The target is the excisionase from Actinomyces.

Target sequence: MSTTFLTIADVAERLQLSAQGVRSLILSGDLPAIQVGARHLWRVPEDAFDAYVERQLASTREMVAAGRGEG

Starting nanobody, numbered sequentially along the chain: EVQLVESGGGLVQAGGSLRLSCAASGFTVSRRNMYWYRQAPGKEREWVAAIFRNGGTFYADSVKGRFTISRDNSKNTVYLQMNSLKPEDTAVYYCNVYLQDASGTWTEYWGQGTQVTVSS

Computed backbone of the complex, before any changes:
């Protein structure tokens, strides 16, 4: 049972964020990730990334429904 | 004060089971991604399992199907249930978290570790 992993660079490209921004999401716990290898490189399970995106879309939908999505 | 205290290690025969505990203080375990790592003699520390803030779990391939990470939020404790233990699982096991201080700096915290020894 293999899981596809995204690097910080992969996530940054998909979300249009800096690498530092992605790292902050990981460290805060908003984005699930693990560290692998001797260099402790961050890896994000692809299904965890997809779930993160789904949560952001749902949050945006709620904000728009409440009339707060202008900003 | 942030502390992580691992316990539950010991000597067990191959095929046996152990449950490790990581009692946390100074922060709430359910609000963070929490990790188990292990380090065998002469080897680098390696990731074993994670429980994420959202409750999801993830495991290294070498332990998948044998180990289960969980948490009890009322006790602010993370567990690692280890079944079907093998001599290759012999290591010091550590729990780990990242926390942000008042200045905005992220700091990595580790427990002292608990020794697991699996005899053949």
């Amino acid at each position: 049972m293999s899981t596809t992993f995204l690097t910080i660079a992969d996530v940054a490209e998909r979300l249009q964020l800096s690498a530092q921004g992605v790292r902050s999401l990981i460290l805060s716990g908003d984005l699930p990730a693990i560290q692998v290898g001797a260099r402790h490189l961050w890896r994000v399970p692809e299904d965890a990334f997809d779930a993160y995106v789904e949560r952001q879309l749902a949050s945006t939908r709620e904000m728009v429904a409440a009339g707060r999505g202008e900003g | 004060e942030v502390q992580l205290v691992e316990s539950g290690g010991g000597l067990v025969q191959a095929g046996g089971s152990l449950r490790l505990s990581c009692a946390a203080s100074g922060f709430t375990v359910s609000r963070r991604n929490m990790y188990w790592y292990r380090q065998a003699p002469g080897k680098e520390r390696e990731w074993v399992a994670a429980i994420f803030r959202n409750g999801g779990t993830f495991y290294a391939d070498s332990v998948k199907g044998r180990f289960t990470i969980s948490r009890d939020n009322s006790k602010n404790t993370v567990y690692l249930q280890m079944n079907s233990l093998k001599p290759e699982d012999t290591a010091v096991y550590y729990c780990n978290v990242y926390l942000q201080d008042a200045s905005g700096t992220w700091t990595e915290y580790w427990g002292q570790g608990t020794q697991v020894t699996v005899s053949s």

All structures and binding outcomes here are computed predictions rather than measurements.

## Design 1: R53G and F58Y

The binder's CDR2 takes two mutations, R to G at position 53 and F to Y at position 58. R53 forms a salt bridge with target D30, hydrogen-bonds to the S28 backbone and lies against G29. F58 rests on target T3, F5 and P45.

The design ranks lower than the starting nanobody, which remains the incumbent. No reliable bound arrangement emerges. Glycine cannot replace arginine's charge or reach, a plausible cost, but either mutation could be responsible.

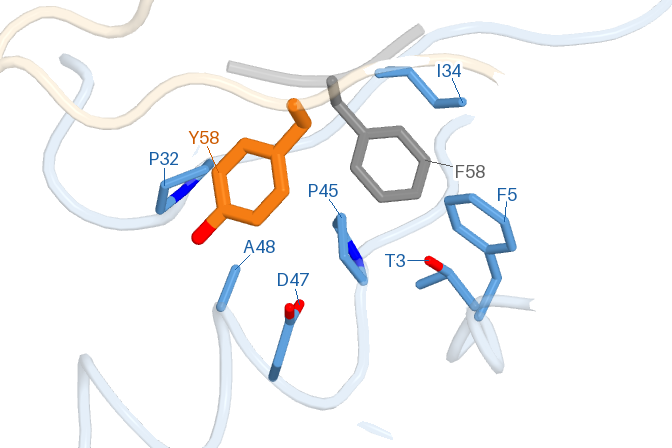
F58Y near target T3, F5 and P45, with the old side chain gray, the new one orange and target residues blue. Throughout, dashed lines are the polar contacts of just the one model drawn; the text counts only contacts that most of the models share.

## Design 2: N33E and R53Y

The mutations are N to E at position 33, in CDR1, and R to Y at position 53. Binder N33 hydrogen-bonds to the backbone of target I26 and L31, while R53 pairs with target D30.

Predicted binding is reduced, and the new contacts are uncertain. Adding a negative charge while removing a positive one probably suits the surface around the acidic D30 poorly.

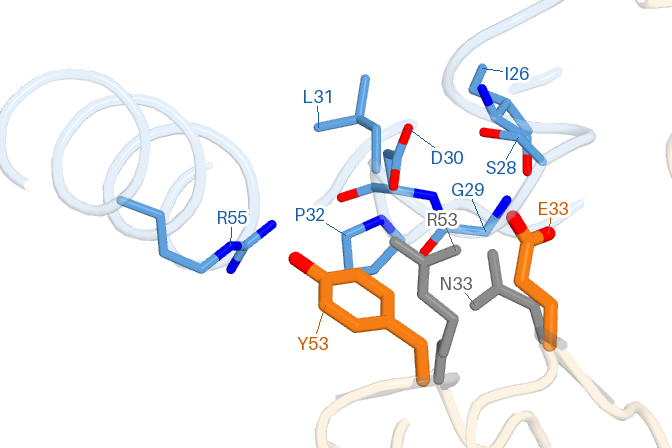
N33E and R53Y laid onto the earlier pose, near target I26, S28, D30 and L31.

## Design 3: G56D

CDR2 changes from G to D at position 56, where the glycine has no consistent contact with the target.

The calculation disfavors this design and cannot place it with confidence. No lost contact explains the result. The loop may need glycine's backbone freedom, or it may tolerate a negative charge badly.

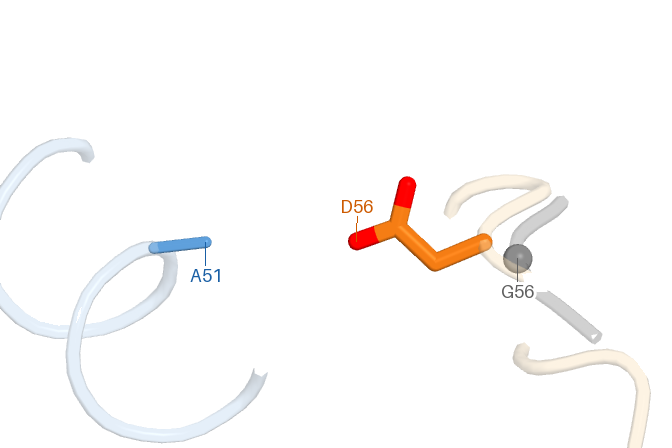
G56D shown with target A51.

## Design 4: F58Y and Y98S

F to Y at position 58 is paired with Y to S at position 98, in CDR3. Binder F58 touches target T3, F5 and P45. Binder Y98 sits against target L27 and W42 and hydrogen-bonds to Q35.

The pair underperforms in silico and yields no dependable complex. Serine keeps a hydroxyl but is probably too short to cover L27 and W42, though its effect cannot be separated from the change at 58.

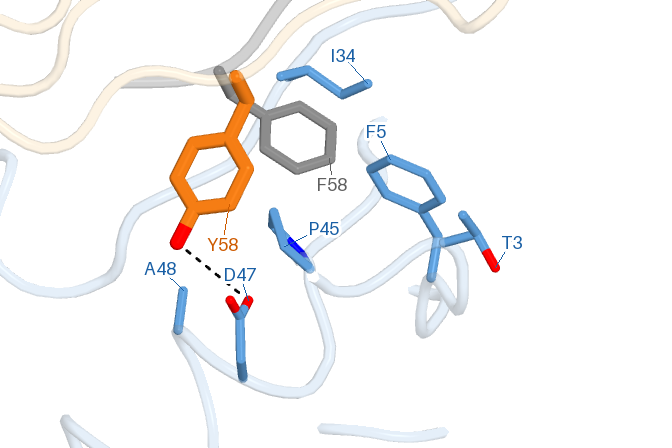
F58Y shown with target T3, F5, I34 and P45.

## Design 5: F58Y

Here F to Y at position 58 stands alone, adding a hydroxyl to the ring that meets target T3, F5 and P45.

This design ranks lower, with its placement unresolved. The largely nonpolar patch may offer the hydroxyl too little room or no bonding partner. Since this mutation is enough to lower the ranking, designs 1 and 4 cannot establish a cost for their other mutations.

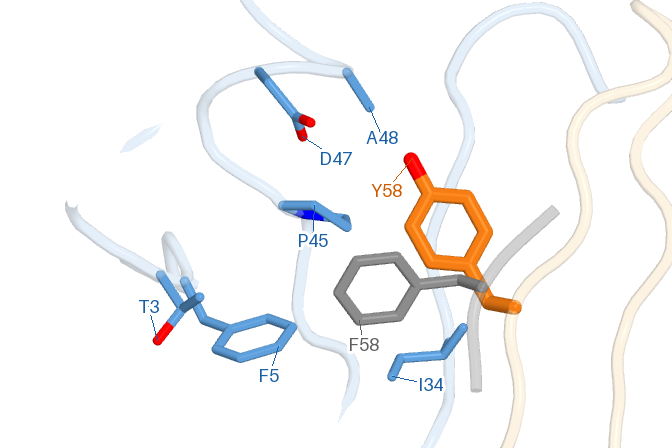
F58Y beside target F5, I34, P45 and D47.

## Design 6: Y98M

The mutation is Y to M at position 98, replacing the ring that contacts target L27 and W42 and bonds to Q35.

A weaker binder is expected, and the model settles on no clear pose. Methionine is hydrophobic but has neither a flat face nor a hydroxyl, which suggests that hydrophobicity alone is insufficient here.

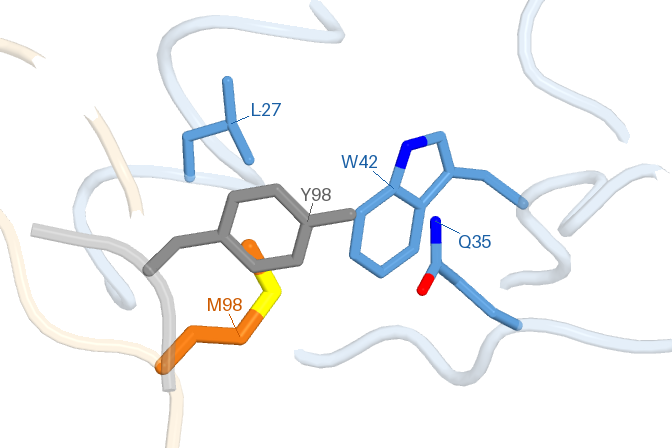
Y98M shown with target L27, Q35 and W42.

## Design 7: W106P and E108D

CDR3 receives W to P at position 106 and E to D at position 108. W106 leans on target L27 and S28, and E108 only grazes target Q35.

Predicted binding is essentially unchanged, so the incumbent stays. P106 keeps the contact with L27, D108 hydrogen-bonds to Q35, and the binder shifts. Binder Y37 gains a bond to the Q35 backbone, while F58 reaches target D47 and Y98 reaches target I26. In exchange, binder N33 loses its bond to I26, and binder E44 and F52 leave target A38 and A33, respectively. The gains and losses appear to cancel.

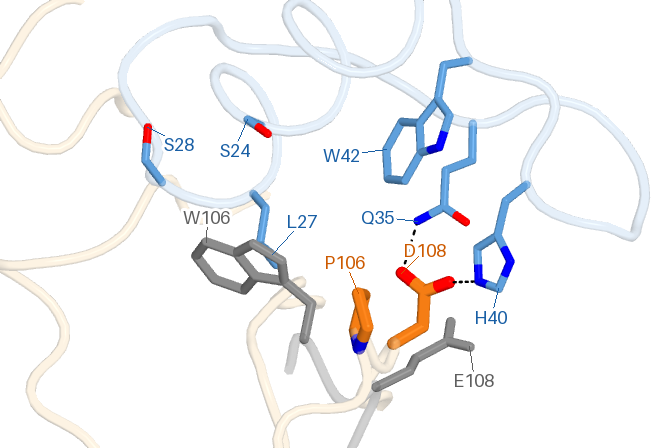
W106P and E108D near target L27, S28, Q35 and W42.

## Design 8: L99V

CDR3 changes from L to V at position 99. The leucine makes no sustained contact with the target.

The design outperforms the starting nanobody in silico and becomes the incumbent, so V99 is carried forward. Valine has no regular target contact either, leaving the gain unexplained by contacts. Its branching close to the backbone favors an extended chain and might steady the neighboring Y98.

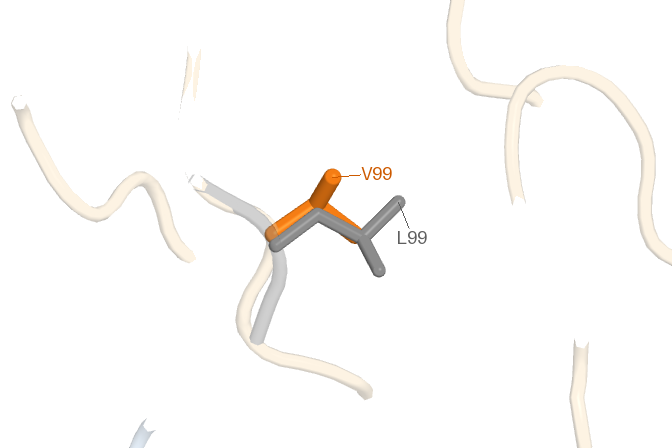
L99V, with no target residue close enough to be drawn.

## Design 9: R31W and N33K

CDR1 takes R to W at position 31 and N to K at position 33. R31 only brushes target S28, whereas N33 bonds to the backbone of target I26 and L31.

Predicted binding is sharply reduced against the new incumbent, and no trustworthy pose is found. Lysine is probably too long to reproduce asparagine's close backbone bonds. The bulky tryptophan may also contribute.

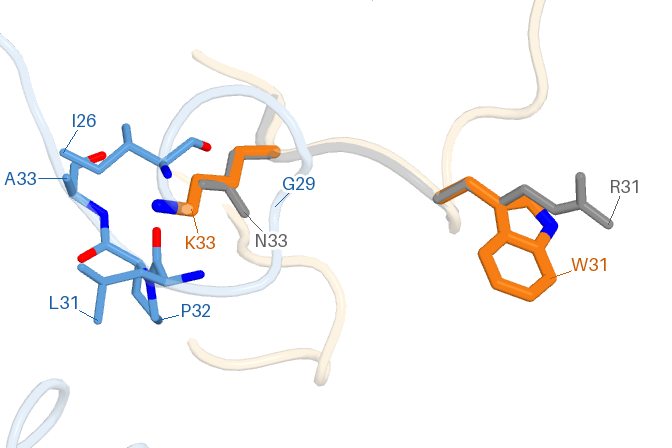
N33K and R31W laid onto the earlier pose, near target I26, G29 and L31.

## Design 10: F52L and Y98R

The mutations are F to L at position 52, in CDR2, and Y to R at position 98. F52 covers target P32 and A33, and Y98 engages target L27, W42 and Q35.

This combination ranks far lower, and its interface is too uncertain to describe. Two aromatic surfaces disappear and a charge is introduced where a hydrophobic patch was covered. Either change could account for the drop.

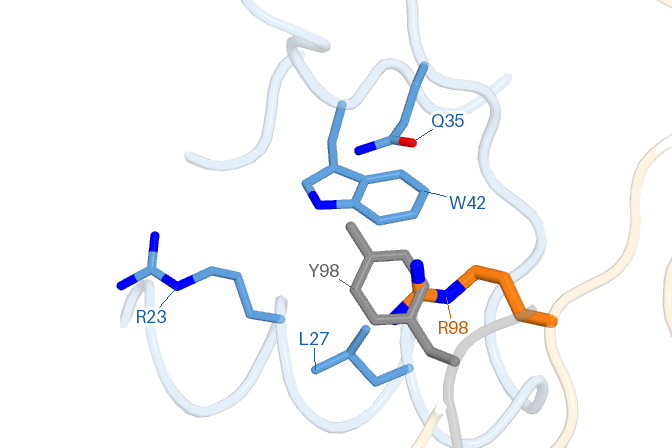
Y98R shown with target R23, L27, Q35 and W42.

## Design 11: R32K and Y98L

R to K at position 32, in CDR1, accompanies Y to L at position 98. In the incumbent, R32 lightly touches target L27 and S28, while Y98 spans target L27, W42 and Q35.

The calculation strongly disfavors the design and leaves its docking undetermined. Leucine, like methionine, lacks tyrosine's ring and hydroxyl, making it a likely contributor. Lysine preserves the charge at 32 but is not necessarily harmless.

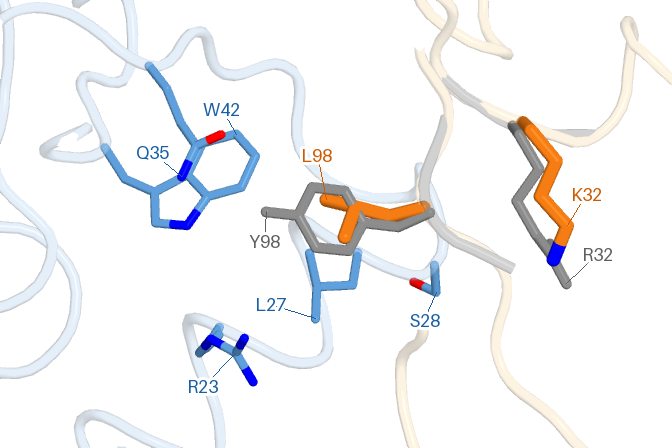
Y98L and R32K laid onto the earlier pose, near target L27, S28, Q35 and W42.

## Design 12: N33T and Y98W

This design combines N to T at position 33 with Y to W at position 98. Both original residues make hydrogen bonds, N33 to the backbone of target I26 and L31, and Y98 to target Q35.

It underperforms the incumbent in silico. W98 still lies against target L27 and W42 but makes no bond to Q35, and T33 merely skims target G29. Binder Y35 and F58 also lose packing against target A33 and I34, respectively. An aromatic ring seems to preserve the local fit, while the missing hydrogen bonds probably contribute to the decline.

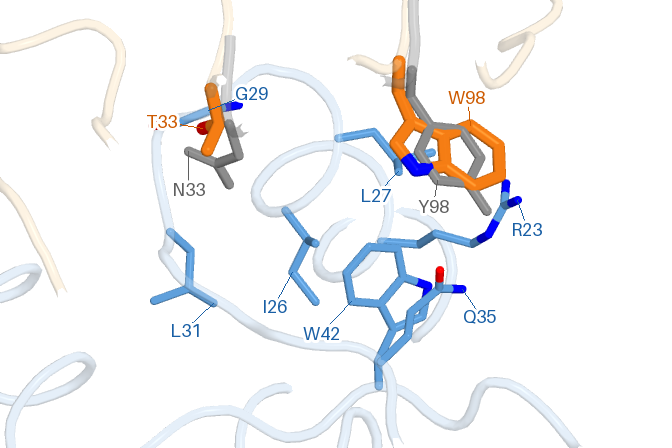
Y98W and N33T near target I26, L27, G29, Q35 and W42.

## Design 13: N33S and R53F

The mutations are N to S at position 33 and R to F at position 53. Together, the original residues bond to the backbone of target I26, S28 and L31 and pair with D30.

A much weaker binder is predicted, with no convincing bound structure. Serine may be too short to bridge the backbone groups, and phenylalanine cannot form a salt bridge. As in design 2, the two positions change together, so their shares are unknown.

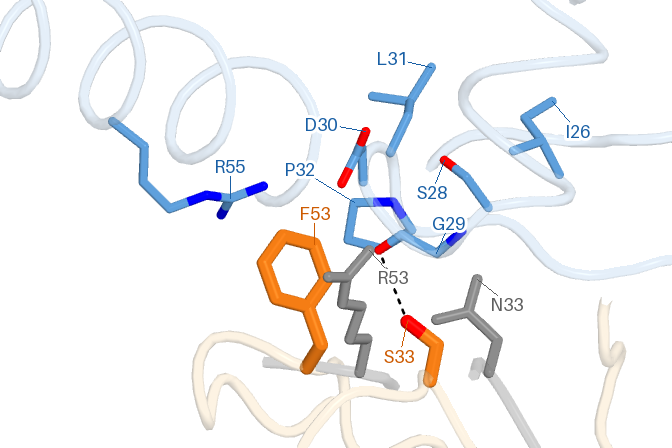
R53F and N33S near target I26, S28, D30 and L31.

## Design 14: R32K and W106E

R to K at position 32 comes with W to E at position 106. Both original residues meet target L27 and S28, R32 faintly and W106 more closely.

The design ranks far below the incumbent and cannot be positioned reliably. Glutamate is plausibly a poor partner for L27, which the nonpolar proline of design 7 still touches. However, K32 also appears in the steep drop of design 11 and may share responsibility.

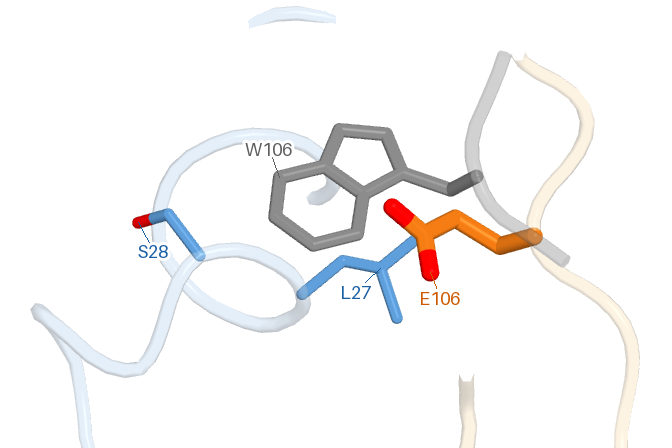
W106E shown with target L27 and S28.

## Design 15: F58L and T107I

The mutations are F to L at position 58 and T to I at position 107, in CDR3. In the incumbent, F58 contacts target F5, I34 and P45, and T107 has no lasting target contact.

Predicted binding is improved, and both mutations join V99 in the new incumbent. L58 nestles against F5 and I34 and gives up P45, while I107 likewise finds no steady partner on the target. Leucine may fit this patch more comfortably, or isoleucine may stabilize CDR3. Neither mutation is tested alone.

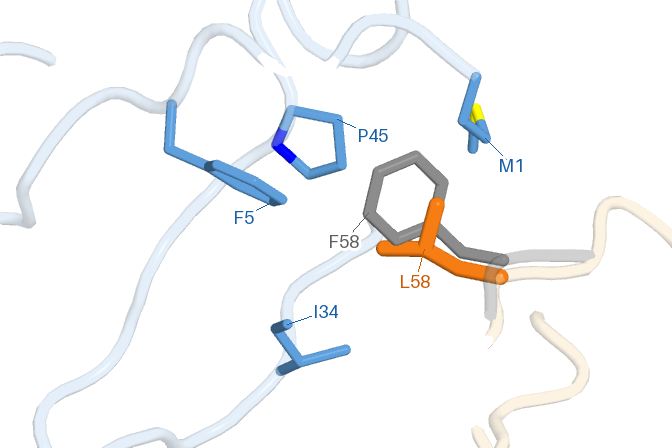
F58L shown with target M1, F5, I34 and P45.

## Design 16: Y35M and L58M

Y to M at position 35, in CDR1, is paired with L to M at position 58. Binder Y35 hydrogen-bonds to the backbone of target A33 and presses against A33 and I34. L58 touches target F5 and I34.

The design is heavily disfavored by the calculation. M58 keeps both contacts and adds target P45, but M35 loses the hydrogen bond and scarcely reaches A33 and I34. This points to position 35 as the likelier cause, without isolating it.

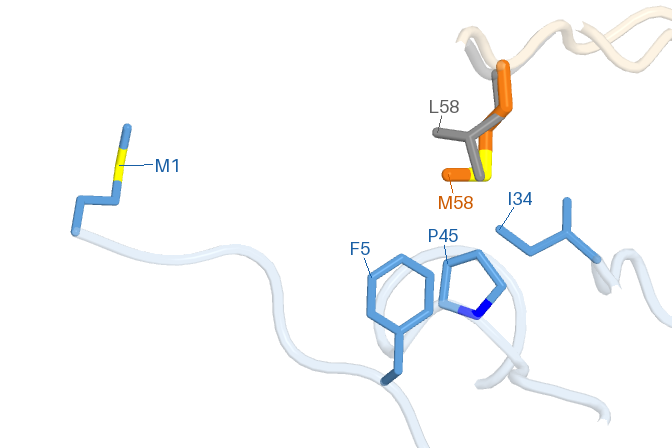
L58M shown with target M1, F5, I34 and P45.

## What the predictions favor

The best is design 15, carrying F58L, L99V and T107I. It ranks far higher than the start, and its interface is predicted with moderate confidence.

Final sequence: EVQLVESGGGLVQAGGSLRLSCAASGFTVSRRNMYWYRQAPGKEREWVAAIFRNGGTLYADSVKGRFTISRDNSKNTVYLQMNSLKPEDTAVYYCNVYVQDASGTWIEYWGQGTQVTVSS

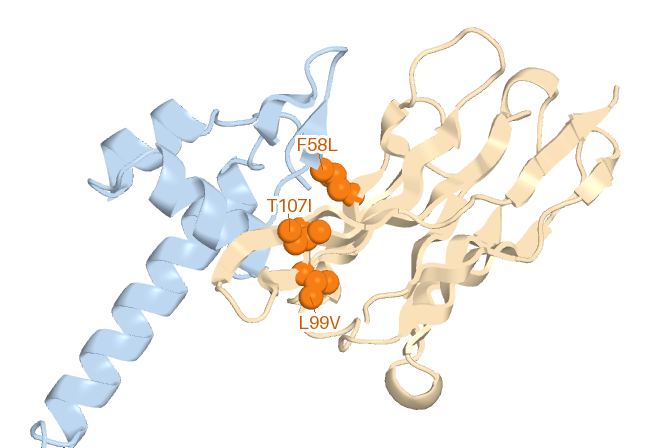
The final complex, with the target pale blue, the binder pale orange and side chains that differ from the start as orange spheres.

Along target I26 to L31, where a helix gives way to a loop, the predictions favor precisely placed polar groups. Binder N33 bonds to the backbone of I26 and L31, binder R32 and R53 bond to that of S28, and R53 also pairs with target D30. Every design replacing one of these ranks lower, though always with a second mutation present.

Around this core, the predictions favor aromatic side chains. Binder Y35, W47 and F52 cover target P32 to I34, with Y35 adding a backbone bond. Binder Y98 lies on target L27 and W42, and no design replacing it ranks as well. Binder W106 also covers L27, although proline is tolerated there alongside D108.

Facing target F5 and I34, binder position 58 appears to prefer a nonpolar side chain such as leucine. Valine at 99 helps without steady target contact, and isoleucine at 107 may do the same. The clearest binder mutations to avoid, each disfavored alone, are tyrosine at 58, methionine at 98 and aspartate at 56. Paired mutations also argue, less directly, against charged residues at 33, 98 and 106.